The site on TrpR YerC/YecD, from the Microgenomates group, posed a problem of mixed chemistry. Along its largely helical surface, small alanines and bulky aromatic rings lay among charged side chains, so a nanobody had to cover uneven nonpolar ground without burying unpaired charges. All structures and outcomes here were computed, and none was checked by experiment.

Target sequence: MQVSKRQVNPNLKKQIYQLLYQVLADIRSKKEAKTFLNEVLTEAELEMLAKRLGAAYYLDKGRSYSNIKTNLKLSSATISSVAEQMKKGKGFEIALNKIRAEEWASKWAEKITKGFKGKK

Starting nanobody: QVQLVESGGGLVQAGGSLRLSCAASGRTFSIYVMGWFRRAPGKEREFVATILWSSGNTFYTDSVKGRFTISRDHAKNTVSLQMNSLRPEDTAVYYCAALAVYFTGGKLQPTEYWGQGTRVTVSA

Predicted structure:
């Protein structure tokens, strides 16, 4: 998968990227996100997005490149690219924080079901 | 900051039904769990039901399984509790609760928000 070599008009390019960002920001549920991603992206586009996020997730958990390469069927170059972007930027941090919050909330709900203790 | 407002409480005969509703406002994008707790006269607040906001997975205390159903509406930022086959022992003030998660300095900061409660009375 690669970016087209044929350039879009700069103003139109800006507009369609802004539409994409706004749509993503307005999605409110996992079901809505699943429908959007599965029906709008090709299988290959969705798979690569999911594998890049998966690589970031497992790197954050301390898994080795060898383990990630084998399990996600990614090249070492792709895993290195994800690791570098995790150091340089904030995109994967945003995603990982949401994943951490969901994992924490799930564990909290399980604990509450076993026995609520009023801590306040 | 998140605000929670309950509604739907009242007086009902044993065997009857009530539907509680809780509307969340403010920084609702940070909410990961919503639920219901209750406090009967002279007792401590106890867990009734929760729902994970994204997945929709639900959890219930044993005494209400099969009788109560928790649901959520993403568009309205509401959680509801359908209470069927009510018993006098279900009499309590019912509180809506939300668990929000924030990140401060890279650290996960869970915060609990509570409504003021809605009274449910089940007469014999």

Numbering ran sequentially along each chain, not by an antibody scheme. Each candidate was made from the template, the best design up to that point.

## Candidate 1: position 50

The CDR2 mutation p.Thr50Val brought a predicted gain and became the template. Threonine had grazed target Ala109, while valine lightly touched Trp108 as well. Target Ala105 also changed partners, from binder Leu99 to Leu52. Replacing a hydroxyl with a methyl probably suited these nonpolar surroundings.

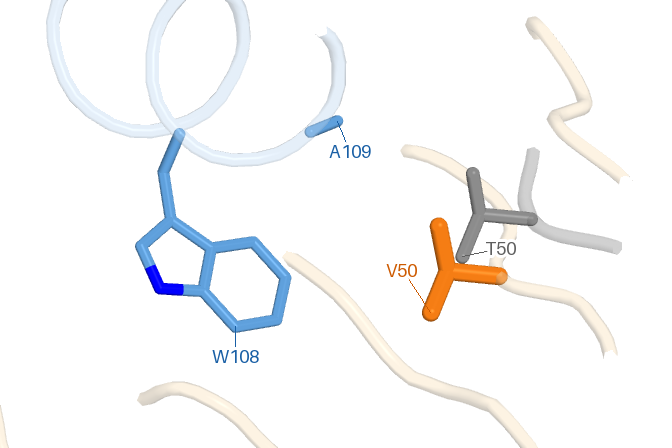
The p.Thr50Val mutation, with the old side chain gray, the new one orange, and target Trp108 and Ala109 blue. Here and below, any dashes link polar atoms that lie close in one sampled model; the text follows the consensus of the predictions, so the two can differ.

## Candidate 2: position 108

In CDR3, p.Leu108Phe was predicted to be tolerated, and the template stayed unchanged. Leucine had rested against target Trp104. Phenylalanine met both Trp104 and Ala101, but the larger ring offered no evident advantage.

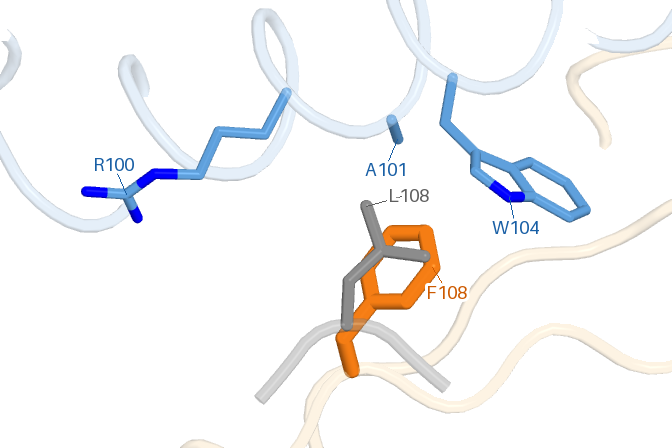
The p.Leu108Phe mutation beside target Arg100, Ala101 and Trp104.

## Candidate 3: positions 32, 54 and 55

The combination p.Tyr32Arg/p.Ser54Ile/p.Ser55Lys was predicted to be advantageous and was carried forward. In CDR1, Tyr32 had lain against target Ala101 and Glu102. Arginine covered Ala101 and Ala105 and formed a salt bridge with Glu102, although it approached the target's positive Lys98.

In CDR2, both serines had only brushed target Glu102. Lys55 now packed against it, while Ile54 skimmed it and target Lys30. Positive charge around the glutamate plausibly helped, but this candidate could not separate the contributions.

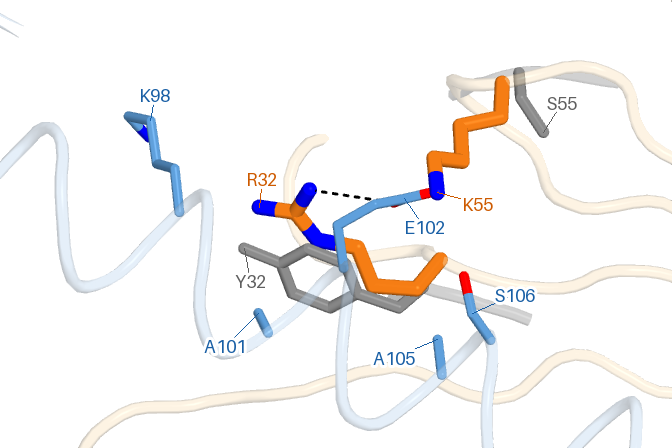
The p.Tyr32Arg/p.Ser55Lys mutations with target Lys98, Ala101, Glu102 and Ala105.

## Candidate 4: positions 32, 52 and 108

A large predicted loss followed p.Arg32Lys/p.Leu52Thr/p.Leu108Arg. In the template, Arg32 had paired with target Glu102, Leu52 had met target Ser106, and Leu108 had covered target Ala101 and Trp104. The candidate could not be placed reliably, so its contacts were unknown. Exchanging leucines for polar or charged side chains may have disrupted packing.

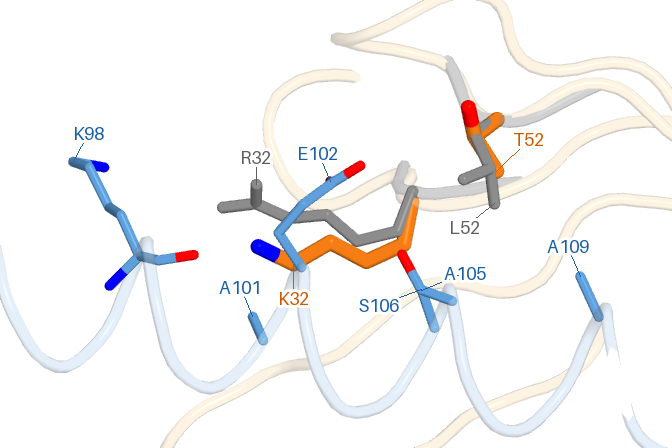
The p.Arg32Lys/p.Leu52Thr mutations laid onto the template's pose, near target Glu102, Ala105 and Ser106.

## Candidate 5: positions 32, 99 and 103

Together, p.Arg32Met/p.Leu99Val/p.Phe103Tyr were predicted to be damaging. Methionine touched target Ala101 and Glu102 but could not form arginine's salt bridge. In CDR3, Val99 retained target Trp104 and Trp108, whereas Tyr103 kept target Asn97 and lost Ala101. New contacts elsewhere, including binder Phe47 with target Phe116, did not compensate. Either the missing charge pair or the altered ring could have been responsible.

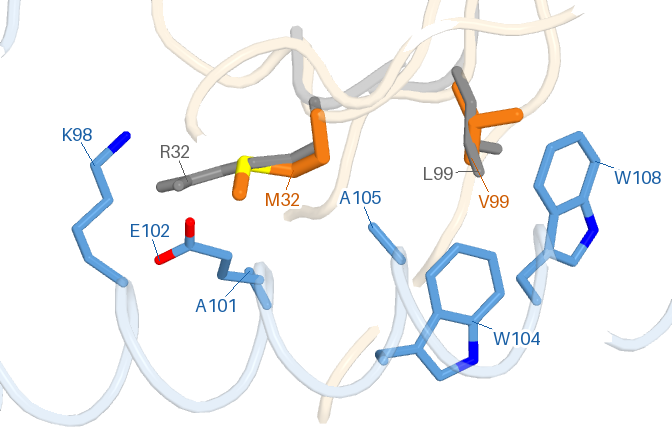
The p.Arg32Met/p.Leu99Val mutations with target Ala101, Glu102, Trp104 and Trp108.

## Candidate 6: positions 29, 59 and 99

The prediction was essentially unchanged by p.Phe29Glu/p.Phe59Ile/p.Leu99Ile, and the template stood. Binder position 29 lost its faint contact with target Ala25 and Arg28. Ile59 kept target Ala109 while trading Glu110 for Ile112, and Ile99 added target Phe116 to the tryptophans that leucine had touched. Positions 59 and 99 seemed able to accept another hydrophobic shape.

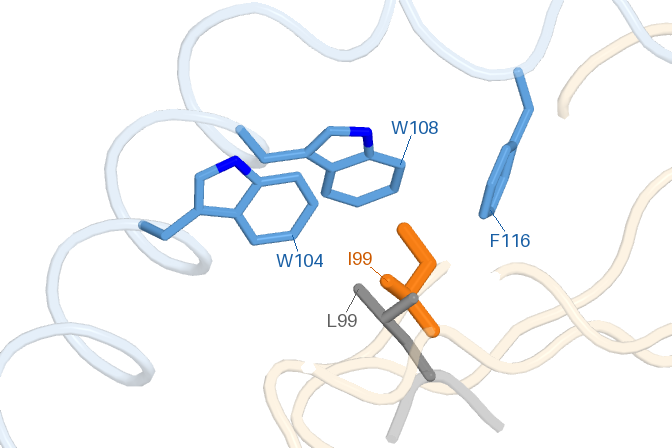
The p.Leu99Ile mutation among target Trp104, Trp108 and Phe116.

## Candidate 7: positions 54, 55 and 99

The set p.Ile54Ser/p.Lys55Ser/p.Leu99Val was predicted to be tolerated but was not adopted. The restored serines only grazed target Glu102, giving up lysine's closer packing, while Val99 still reached target Trp104 and Trp108. Binder Arg32 remained, which suggested that it mattered to the gain in candidate 3, although the valine clouded that comparison.

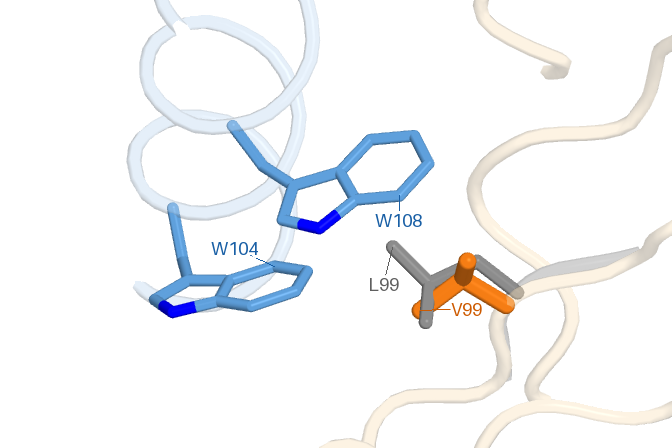
The p.Leu99Val mutation beside target Trp104 and Trp108.

## Candidate 8: positions 32, 55 and 103

With p.Arg32Met/p.Lys55Asp/p.Phe103Thr came a severe predicted loss. No trustworthy model of the complex emerged. The mutations removed the salt bridge to target Glu102, put an acid where lysine had touched that glutamate, and deleted the ring that had covered target Asn97 and Ala101. Charge repulsion and lost packing were both plausible causes.

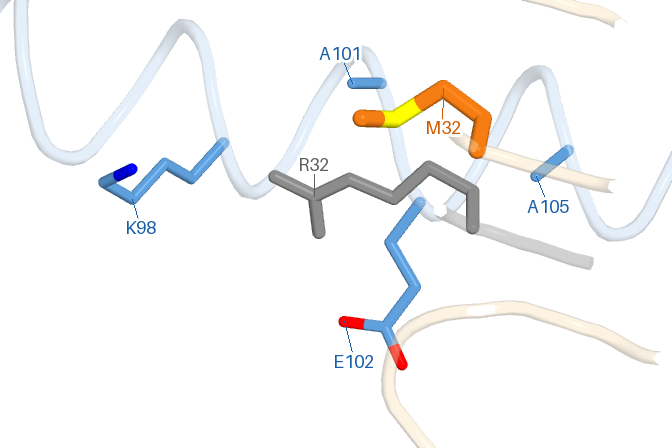
The p.Arg32Met mutation with target Lys98, Ala101, Glu102 and Ala105.

## Candidate 9: positions 32, 99 and 103

The mutations p.Arg32Asn/p.Leu99Val/p.Phe103Tyr produced a predicted loss. Short, neutral asparagine scarcely reached target Ala101, Glu102 and Ala105. Binder Val99 again held the tryptophans, and Tyr103 again lost target Ala101. This echoed candidate 5, but both carried Tyr103, so neither loss could be assigned to arginine's removal alone.

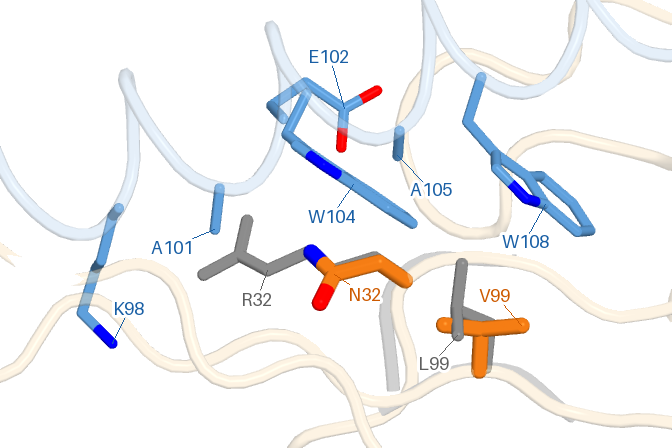
The p.Arg32Asn/p.Leu99Val mutations near target Glu102, Trp104, Ala105 and Trp108.

## Candidate 10: positions 29, 54 and 110

Neither a predicted gain nor a loss resulted from p.Phe29Tyr/p.Ile54Arg/p.Pro110Leu, so the template was retained. Binder Tyr29 made no lasting contact, Arg54 only skimmed target Glu102, and Leu110 sat against target Trp104 as proline had. Extra positive charge near the glutamate, without a new salt bridge, apparently added little.

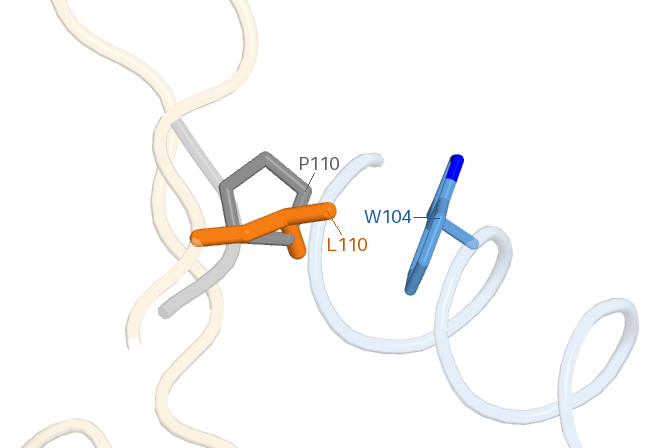
The p.Pro110Leu mutation next to target Trp104.

## Candidate 11: position 54

On its own, p.Ile54Ser was predicted to be damaging. Isoleucine had lightly touched target Lys30 and Glu102, and serine brushed only Glu102. So small a contact change did not explain the result. The same mutation had been tolerated within candidate 7, suggesting that its effect depended on the surrounding sequence.

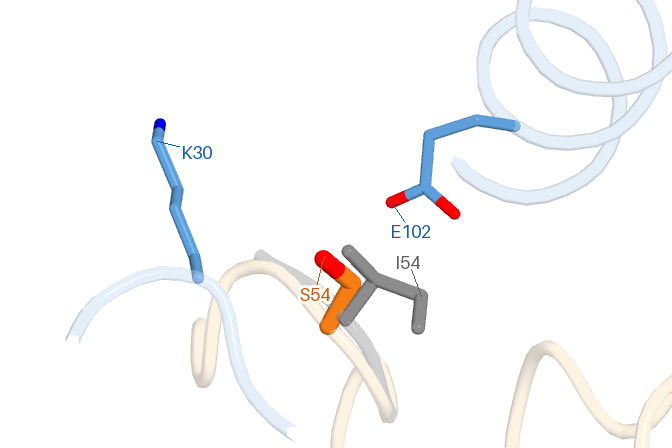
The p.Ile54Ser mutation with target Lys30 and Glu102.

## Candidate 12: position 101

The CDR3 mutation p.Val101Trp led to a predicted loss. Valine had packed against target Ala101, and tryptophan spread onto Trp104 and Ala105 too. Binder Lys55 also gained a hydrogen bond to target Ser106. These additions did not account for the loss, though the bulky ring may have fitted awkwardly against the helix.

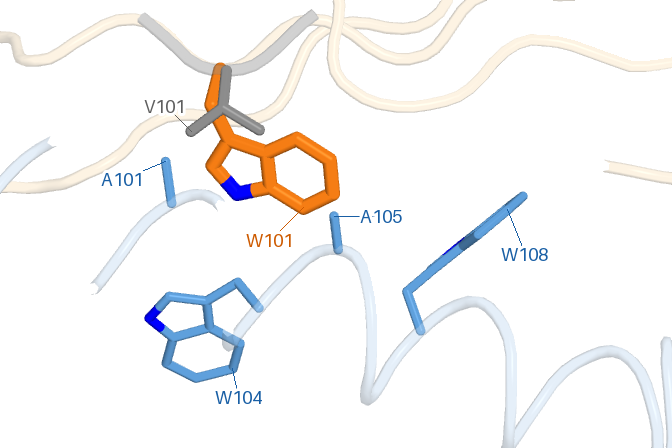
The p.Val101Trp mutation beside target Ala101, Trp104, Ala105 and Trp108.

## Candidate 13: position 55

A predicted loss accompanied p.Lys55Tyr. Tyrosine lay against target Glu102 just as lysine had, but offered no complementary charge. Since neutral serine had been tolerated in candidate 7, the ring's bulk may have mattered alongside the missing charge.

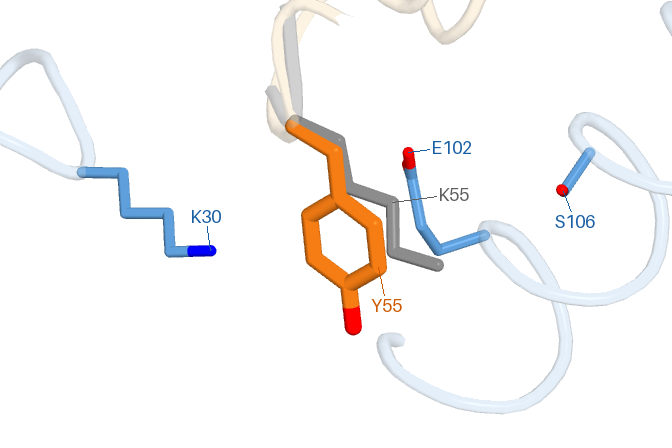
The p.Lys55Tyr mutation near target Lys30, Glu102 and Ser106.

## Candidate 14: positions 54, 99 and 101

The combination p.Ile54Met/p.Leu99Phe/p.Val101Leu was predicted to be strongly damaging. Met54 packed more closely against target Glu102, Phe99 kept the target tryptophans, and Leu101 added target Trp104 to Ala101. Elsewhere, binder Arg32 shifted from target Ala105 to Trp104, while binder Phe59 and His74 lost target Glu110 and Ser29, respectively. The added bulk may have displaced the nanobody, though no single mutation could be blamed.

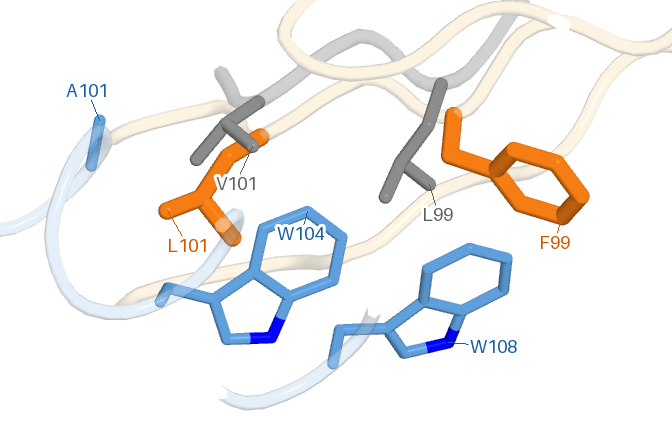
The p.Leu99Phe/p.Val101Leu mutations with target Ala101, Trp104 and Trp108.

## Candidate 15: positions 110 to 112

In CDR3, p.Pro110Asn/p.Thr111Ser/p.Glu112Ile gave a predicted gain and became the template. Asparagine preserved proline's contact with target Trp104, and position 111 still made no steady contact. Binder Ile112 grazed target Trp108, where glutamate had had no stable partner, and binder Phe103 gained target Arg100. Replacing an acid with a hydrophobic group near the tryptophan may have helped, but that change was never tested alone.

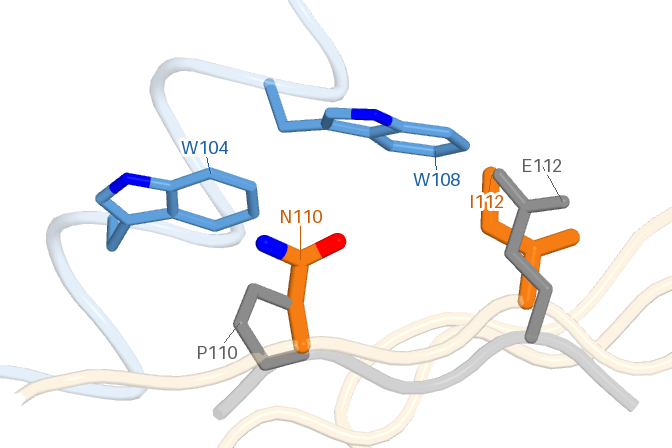
The p.Pro110Asn/p.Glu112Ile mutations beside target Trp104 and Trp108.

## The resulting design

Candidate 15 was the best overall, a large predicted gain over the starting nanobody. It carried p.Tyr32Arg/p.Thr50Val/p.Ser54Ile/p.Ser55Lys/p.Pro110Asn/p.Thr111Ser/p.Glu112Ile, and its interface was modelled with confidence.

Final sequence: QVQLVESGGGLVQAGGSLRLSCAASGRTFSIRVMGWFRRAPGKEREFVAVILWIKGNTFYTDSVKGRFTISRDHAKNTVSLQMNSLRPEDTAVYYCAALAVYFTGGKLQNSIYWGQGTRVTVSA

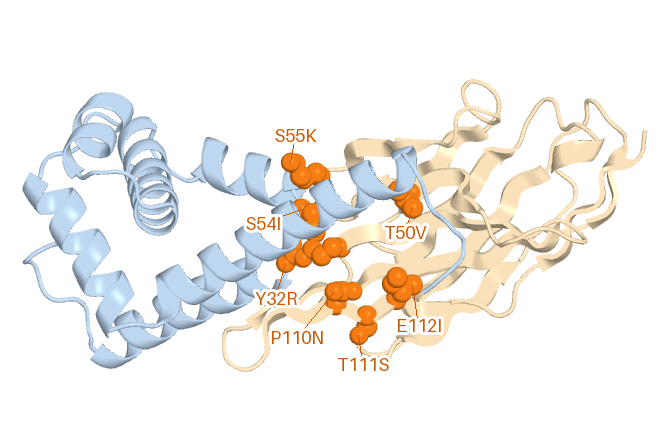
The whole final complex, with the target pale blue, the binder pale orange, and side chains that differ from the start as orange spheres.

## What the predictions favored

The predictions favored nonpolar cover along the target helix. Binder Val33, Leu99, Val101 and Leu108 covered the stretch from target Ala101 to Trp108, with Phe103 beside target Asn97 and Arg100. Binder Leu52 and Phe59 continued the interface, and Phe37, Phe47 and Val50 met the region from target Ile112 to Phe116. Valine in place of threonine at position 50 was the only gain traced to a single mutation.

Around target Glu102, the preferred arrangement was a salt bridge from binder Arg32, with Lys55 and Ile54 alongside. Every candidate that replaced Arg32 fared worse, although each also carried other mutations. Binder position 99 accepted several aliphatic side chains, position 108 accepted phenylalanine, and position 29 appeared permissive. Binder Asn110, Ser111 and Ile112 were favored as a group.

The clearest changes to avoid were tryptophan at binder position 101, tyrosine at 55, and serine alone at 54. The largest predicted losses came from combinations that either removed Arg32 while making hydrophobic contact residues polar, or enlarged positions 99 and 101 together. Overall, the predictions favored modest hydrophobic side chains against the middle of the helix and positive charge beside target Glu102, and extra contact alone was no sign of improvement.